# Editing a minibinder against a BolA family protein

The target is a BolA family protein from an unclassified Polynucleobacter, possibly a single domain of it. The starting design is a 66-residue minibinder. All structures here are generated by a model, and every binding effect is predicted from them rather than measured.

Target sequence: MDTSNSTSRNGRIDKYEVALKQALPIDSLKIEDESHLHAGHVGAQGGAGHYRIFIKTPAFNGLTRVQQHRLVYDALSAWMPDEIHALAIVIQ

Starting design: QNFDFRGIPWYGALLMIKRIVEREARRKGKSKKDIKELERRLEKAFNELGDNIDVNKVFRELMALI

The binder sits mainly against a target helix carrying R65, V66, H69, R70 and Y73. From the binder's first helix, Y11 lies across target V66, H69, R70 and Y73. Binder L14 meets target V66, while L15 and a backbone hydrogen bond from G12 engage target Y73. In the preceding loop, binder W10 rests against target R65, V66 and H69, hydrogen-bonding to the histidine, and P9 covers target strand residues A86, L87 and A88.

The binder's second helix and the loop after it add polar contacts. Its E43 and D51 form salt bridges with target R70 and R65, respectively, and its N47 hydrogen-bonds to target T64 and the neighboring backbone.

## Round 1

L15→Y makes the modelled interaction much weaker. The leucine, in the binder's first helix, rests against target Y73, and with tyrosine there the complex can no longer be placed reliably. A larger, more rigid side chain may not fit beside the target's ring.

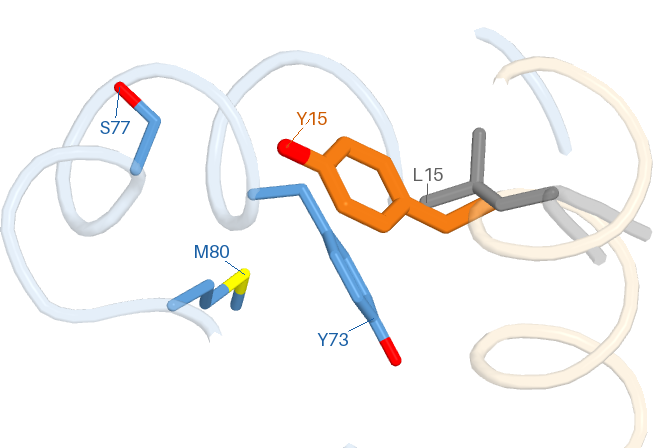
L15→Y near target Y73, S77 and M80, with the old side chain gray, the new one orange and target residues blue. Only one of the repeated predictions is pictured each time, with dashes for its possible hydrogen bonds; the text goes by what most predictions agree on, which may be fewer bonds.

## Round 2

Y11→W is strongly disfavored by the calculation. The tyrosine spans target V66, H69, R70 and Y73, whereas the tryptophan variant finds no dependable binding arrangement. Both residues are aromatic, so the site probably cares about the ring's size and shape.

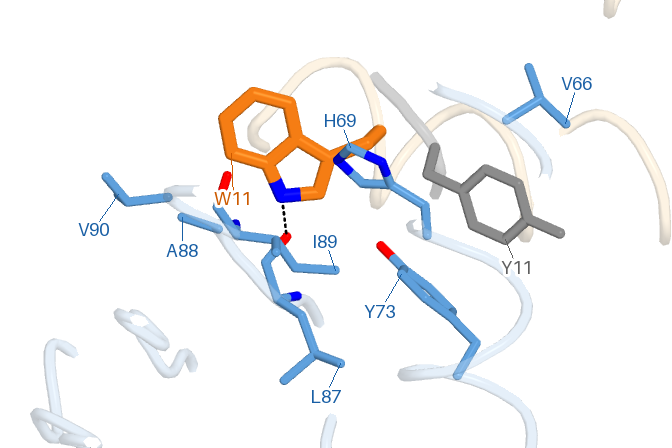
Y11→W with target V66, H69, Y73 and L87.

## Round 3

For E43→Q, the predicted effect is strongly negative. The glutamate touches target V66 and pairs with target R70, and without it the binder's placement becomes uncertain. Glutamine has nearly the same shape but no charge, which points to the salt bridge as the important feature.

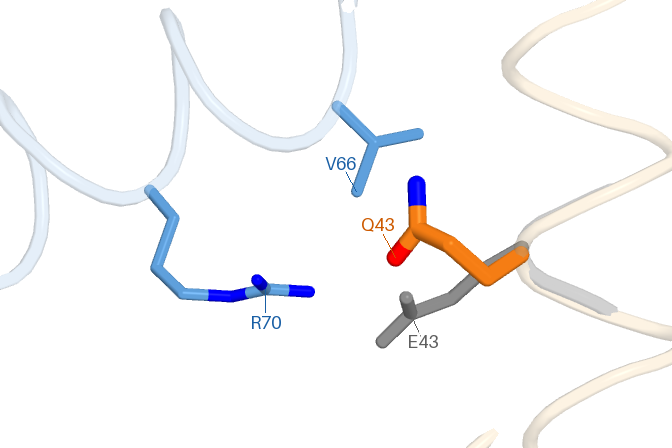
E43→Q laid onto the earlier design's pose, with target V66 and R70.

## Round 4

P9→S/E43→F/G50→R is predicted to diminish binding sharply, and no trustworthy complex emerges. The edits replace the proline over the target strand, remove the charge facing target R70 and put arginine in a binder loop that grazes target R65. Losing the salt bridge could be enough, given round 3, but the effects cannot be separated.

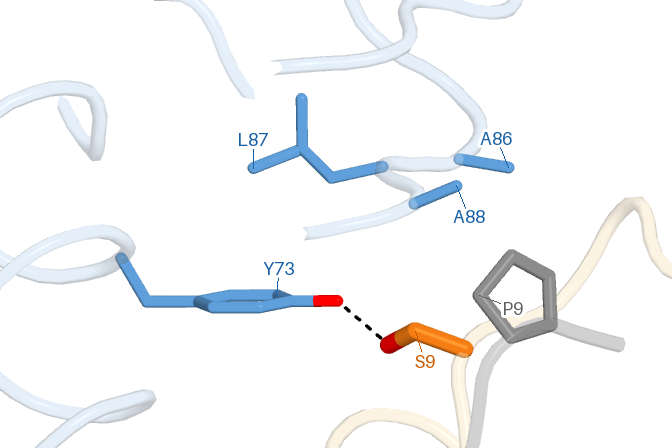
P9→S with target Y73, A86, L87 and A88.

## Round 5

With P9→R/E43→Q/G50→R, the modelled interaction gets far weaker, and the docking is again unresolved. The set includes the glutamine that was costly alone, so it says little about either arginine. If the added positive charges offer anything, it does not make up for the lost pairing with target R70.

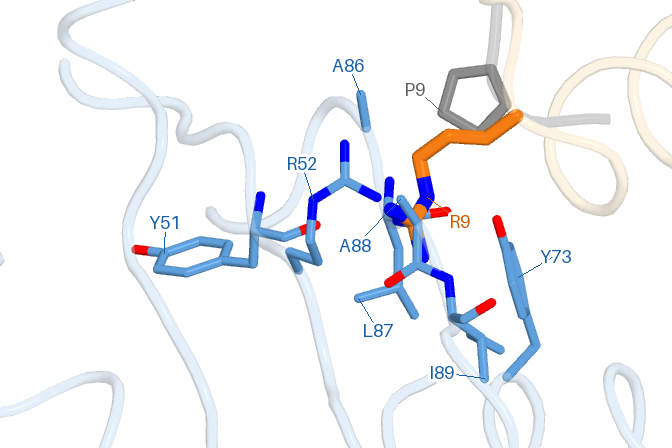
P9→R laid onto the earlier design's pose, with target R52, Y73 and A86 through I89.

## Round 6

The calculation heavily disfavors P9→N/F46→M/D51→N, and gives no reliable arrangement for it. Binder P9 loses its ring, and F46, at the fringe of target R65 and V66, becomes a flexible methionine. Asparagine at binder position 51 cannot form the salt bridge with target R65. That is a plausible cause, though the other edits may contribute.

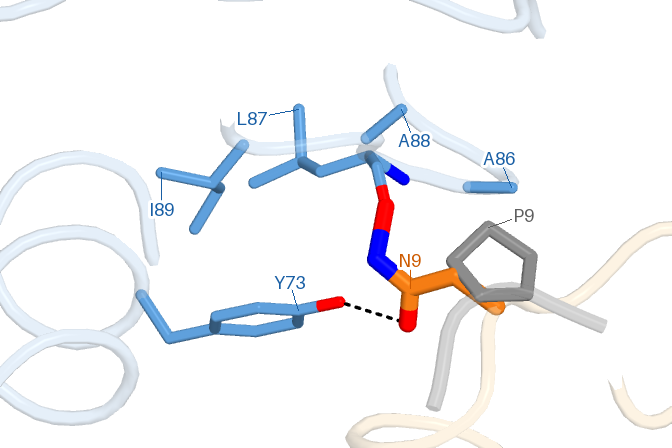
P9→N with target Y73 and A86 through I89.

## Round 7

P9→G/Y11→L/E43→R has a large negative predicted effect, leaving the binder without a well-defined position. Glycine loosens the loop by the target strand, leucine removes the ring lying across the target helix, and arginine sets a positive charge opposite target R70. No single edit can be assigned the loss.

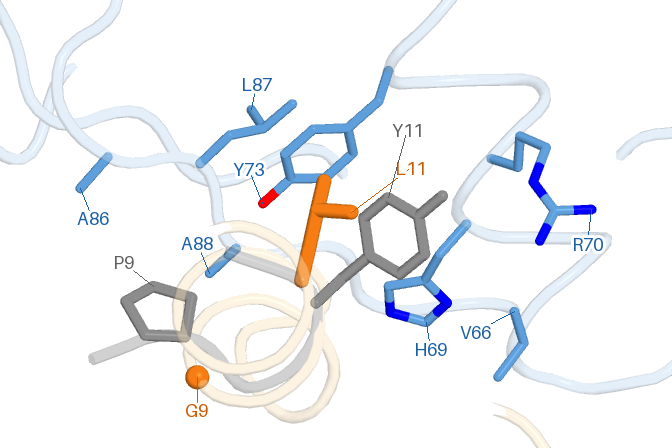
Y11→L and P9→G laid onto the earlier design's pose, with target V66, H69, R70, Y73 and A86 through A88.

## Round 8

G50→R alone is predicted to diminish binding greatly. The glycine makes only glancing contact with target R65, yet the arginine variant has no credible docked structure. Repulsion between the arginines could be responsible, or the binder's loop may need a backbone shape that glycine adopts easily. This edit may also have contributed in rounds 4 and 5.

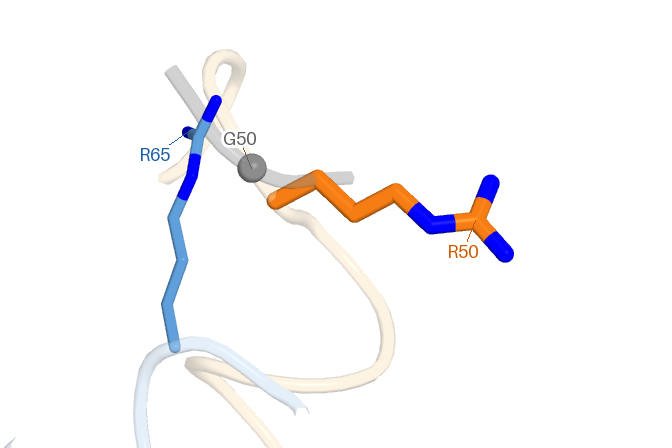
G50→R with target R65.

## Round 9

F46→W leaves the modelled interaction much weaker. This phenylalanine in the binder's second helix only brushes target R65 and V66, so its contacts do not explain why the complex becomes uncertain. The larger ring might disturb the binder's own packing.

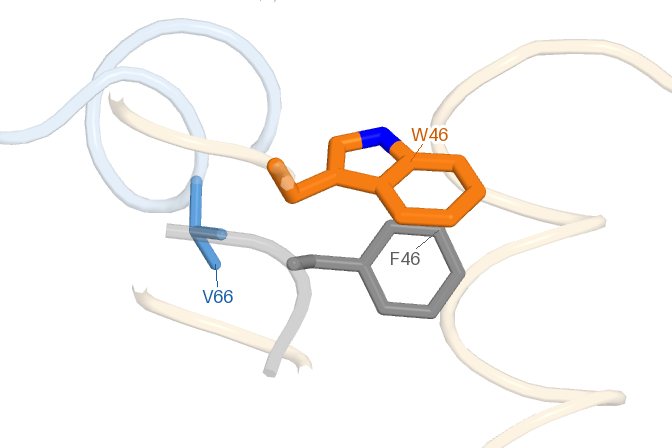
F46→W with target V66.

## Round 10

The predicted effect of P9→F/E43→V/D51→G is severely negative, with no convincing placement on the target. The binder gives up its salt bridges to both target R70 and R65, while a bulky ring replaces the proline by the strand. The missing charges offer a likely explanation, so phenylalanine cannot be judged separately.

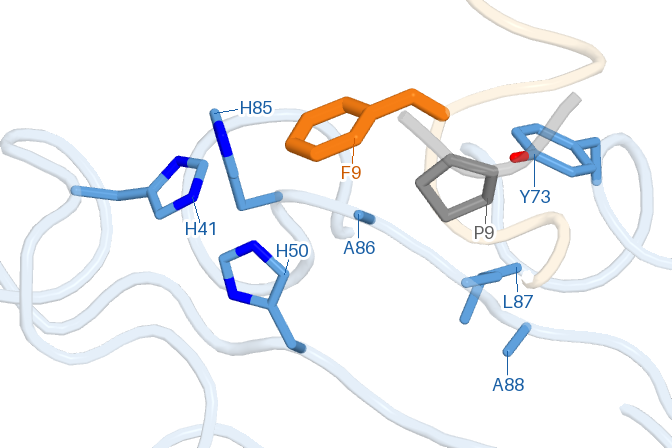
P9→F with target H41, H50, Y73 and H85 through A88.

## Round 11

Y11→F is disfavored by the calculation, though less severely than the earlier edits. Phenylalanine keeps the tyrosine's contacts with target V66, H69, R70 and Y73. The ring therefore seems sufficient to hold the arrangement, while the hydroxyl adds something that these contacts do not reveal, perhaps a better match to the polar surroundings.

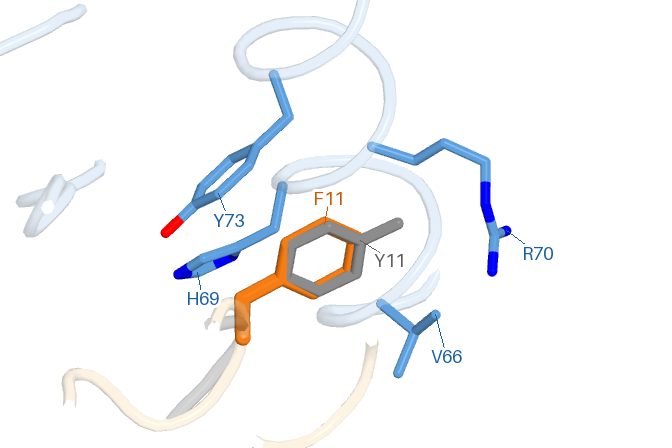
Y11→F with target V66, H69, R70 and Y73.

## Round 12

D51→W is predicted to diminish binding substantially. The tryptophan still lies against target R65, but the salt bridge is gone, and binder W10 also loses its hydrogen bond to target H69. Aromatic contact with the arginine appears to be a poor substitute for an opposite charge.

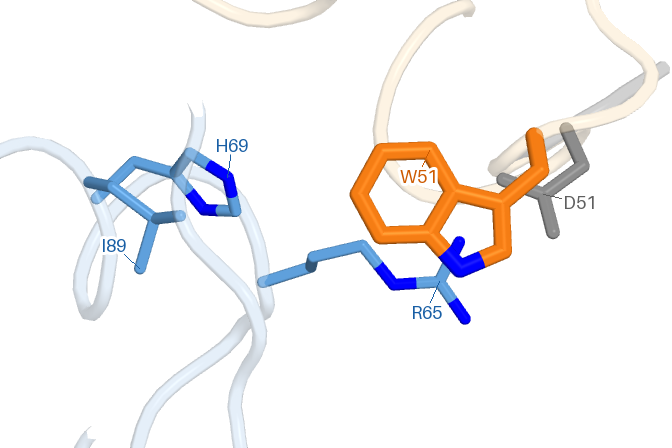
D51→W with target R65, H69 and I89.

## Round 13

With N47→A, the modelled interaction gets much weaker. The asparagine nestles against target T64 and V66, hydrogen-bonding to T64 and to the backbone of R65 and V66. Alanine has no side-chain group to make such bonds, and the variant cannot be docked with confidence. The amide probably fixes the binder's position at this end of the target helix.

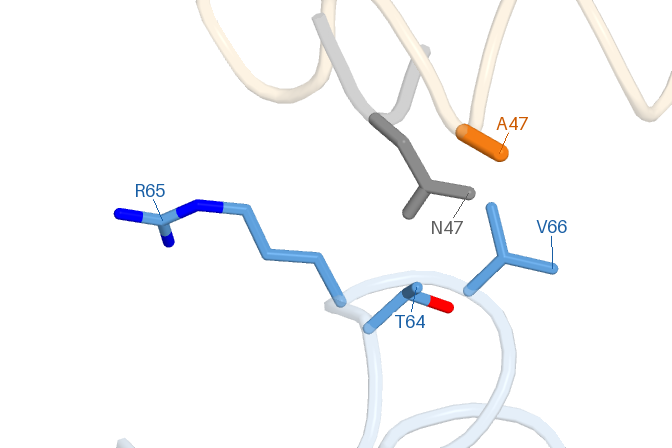
N47→A with target T64, R65 and V66.

## Round 14

The calculation strongly disfavors Y11→A. A methyl group cannot cover the stretch from target V66 to Y73 as the tyrosine does, and no dependable complex forms in the model. Since phenylalanine kept the arrangement, losing the ring is the likely reason.

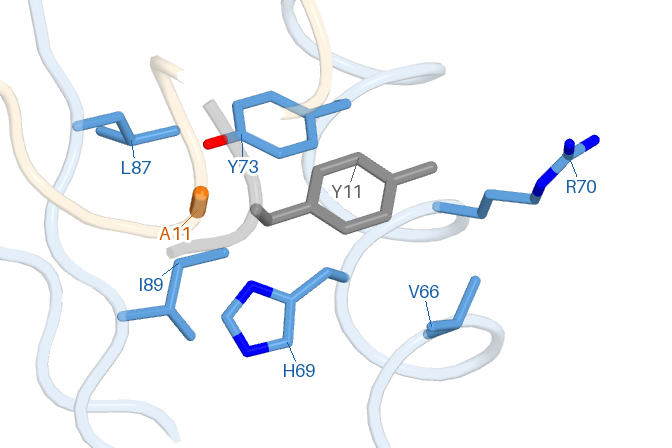
Y11→A with target V66, H69, R70 and Y73.

## Round 15

Y11→Q also has a large negative predicted effect, with the binder's position left in doubt. Glutamine offers more reach than alanine and can hydrogen-bond, but it lacks a broad, flat face to lay against the target helix. Polarity alone does not seem to serve here.

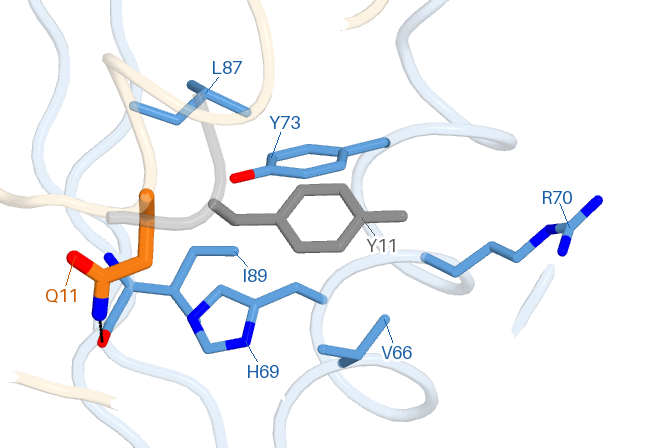
Y11→Q with target V66, H69, R70 and Y73.

## Round 16

Y11→K/L14→A/E43→D is predicted to diminish binding steeply and yields no reliable structure of the complex. Lysine replaces the ring with a positive charge near target R70, alanine trims the contact with target V66, and aspartate shortens the acid that reaches R70. Other edits at binder position 11 were costly alone, so this round cannot show whether the alanine or aspartate is tolerated.

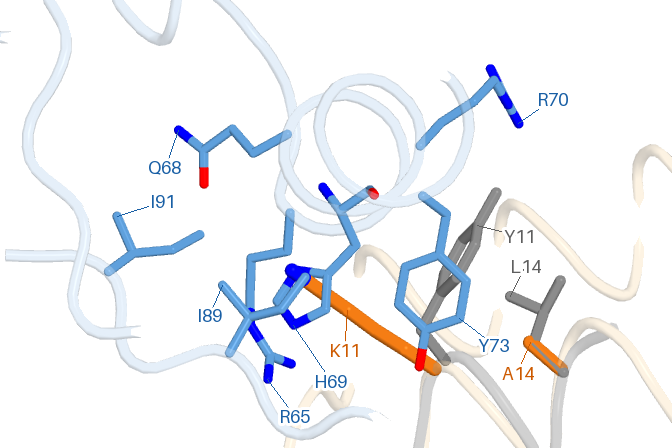
Y11→K and L14→A laid onto the earlier design's pose, with target R65, H69, R70 and Y73.

## Round 17

With P9→E, the modelled interaction gets stronger, and this variant becomes the best design so far. Glutamate keeps the proline's contacts with target L87 and A88 but not A86, and binder W10 loses its hydrogen bond to target H69. These changes do not explain the gain, although an extra negative charge may suit this arginine-rich surface. Proline is evidently not required, which suggests that the accompanying edits mattered in the earlier rounds that replaced it.

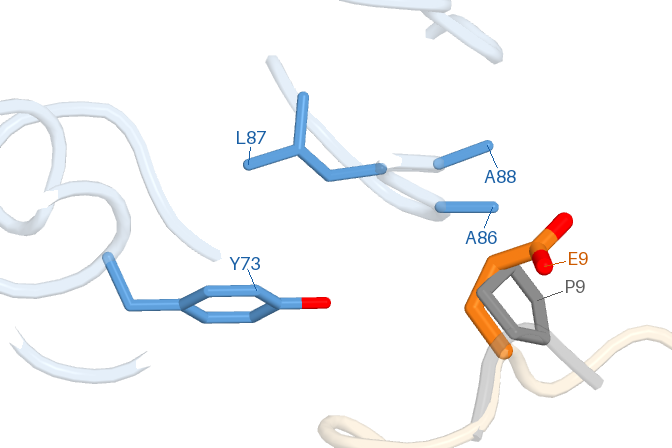
P9→E with target Y73, A86, L87 and A88.

## Round 18

L14→Y, added to the design carrying E9, leaves predicted binding about the same. Tyrosine keeps the leucine's contact with target V66 and adds a hydrogen bond to target R70. That bond may only offset the cost of burying a polar group or fitting a larger ring. The best design so far keeps L14.

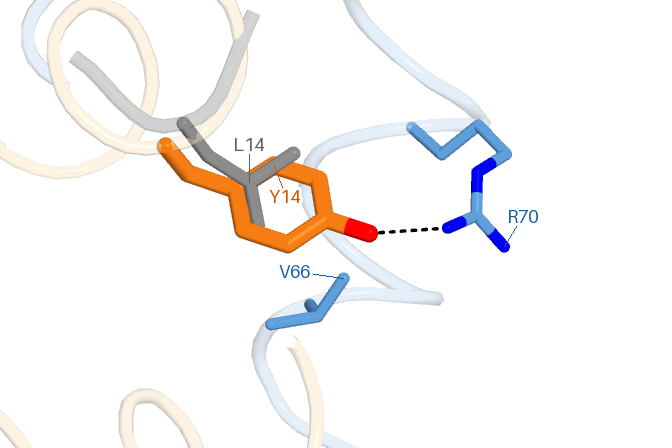
L14→Y with target V66 and R70.

## Round 19

W10→F/N52→D/V55→Y, also made on the design carrying E9, is predicted to boost binding, and all three edits are kept. Binder F10 meets target R65, V66 and H69, as the tryptophan did. Binder positions 52, in a loop, and 55, in the third helix, have no lasting target contact before or after.

Elsewhere, binder Y11 gains a hydrogen bond to target R70, and the backbone bond from binder G12 to target Y73, seen in the starting design, returns. A smaller ring might let the first helix settle better, or the other edits might act through the binder's fold or charge. None is tested alone, so the credit belongs to the set.

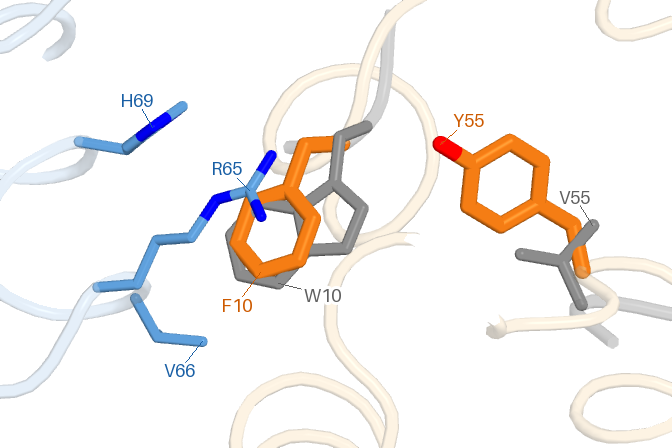
W10→F and V55→Y, with target R65, V66 and H69.

## The final design

The best design overall carries P9→E/W10→F/N52→D/V55→Y. Its predicted binding is far stronger than that of the starting design, and its interface is modelled with confidence.

Final design: QNFDFRGIEFYGALLMIKRIVEREARRKGKSKKDIKELERRLEKAFNELGDDIDYNKVFRELMALI

In this complex, binder E9 touches target A88 and forms a salt bridge with target R52, a pairing not seen in round 17. Binder I8 rests against target H85. The salt bridges from binder E43 and D51 remain, as do the hydrogen bonds from binder N47 to target T64 and the V66 backbone.

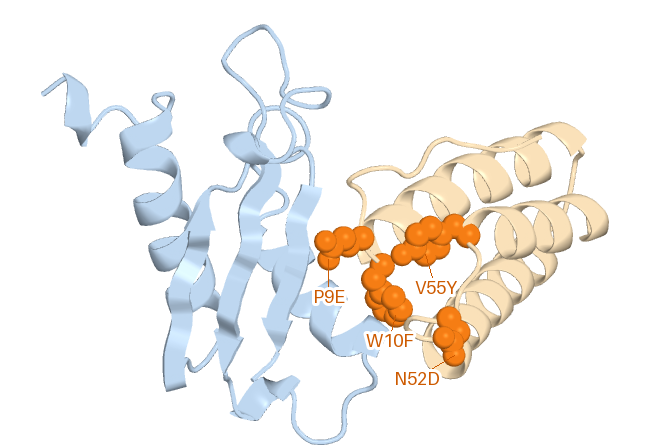
The whole final complex, with the target pale blue, the binder pale orange and the side chains that differ from the start as orange spheres.

## What this target wants from a binder

The predictions favor a binder that covers the target helix from R65 to Y73 with well-fitted aromatic and aliphatic side chains, bordered by acids. Binder position 11 prefers tyrosine: phenylalanine holds the arrangement at a cost, while tryptophan, alanine and glutamine lose it. Leucine suits binder position 15 against target Y73, and position 14 accepts leucine or tyrosine beside target V66. Position 10 is aromatic throughout, with phenylalanine favored as part of a combined edit.

The favored polar contacts are binder E43 with target R70, binder D51 with target R65, and binder N47 with target T64 and the adjoining backbone. Glutamate is preferred to proline at binder position 9, where it can reach target R52.

The calculations argue against removing those acids or the asparagine, placing arginine at binder position 50, and enlarging the side chains at positions 11, 15 or 46. An added hydrogen bond does not guarantee a predicted gain, and a residue with little target contact is not necessarily safe to change.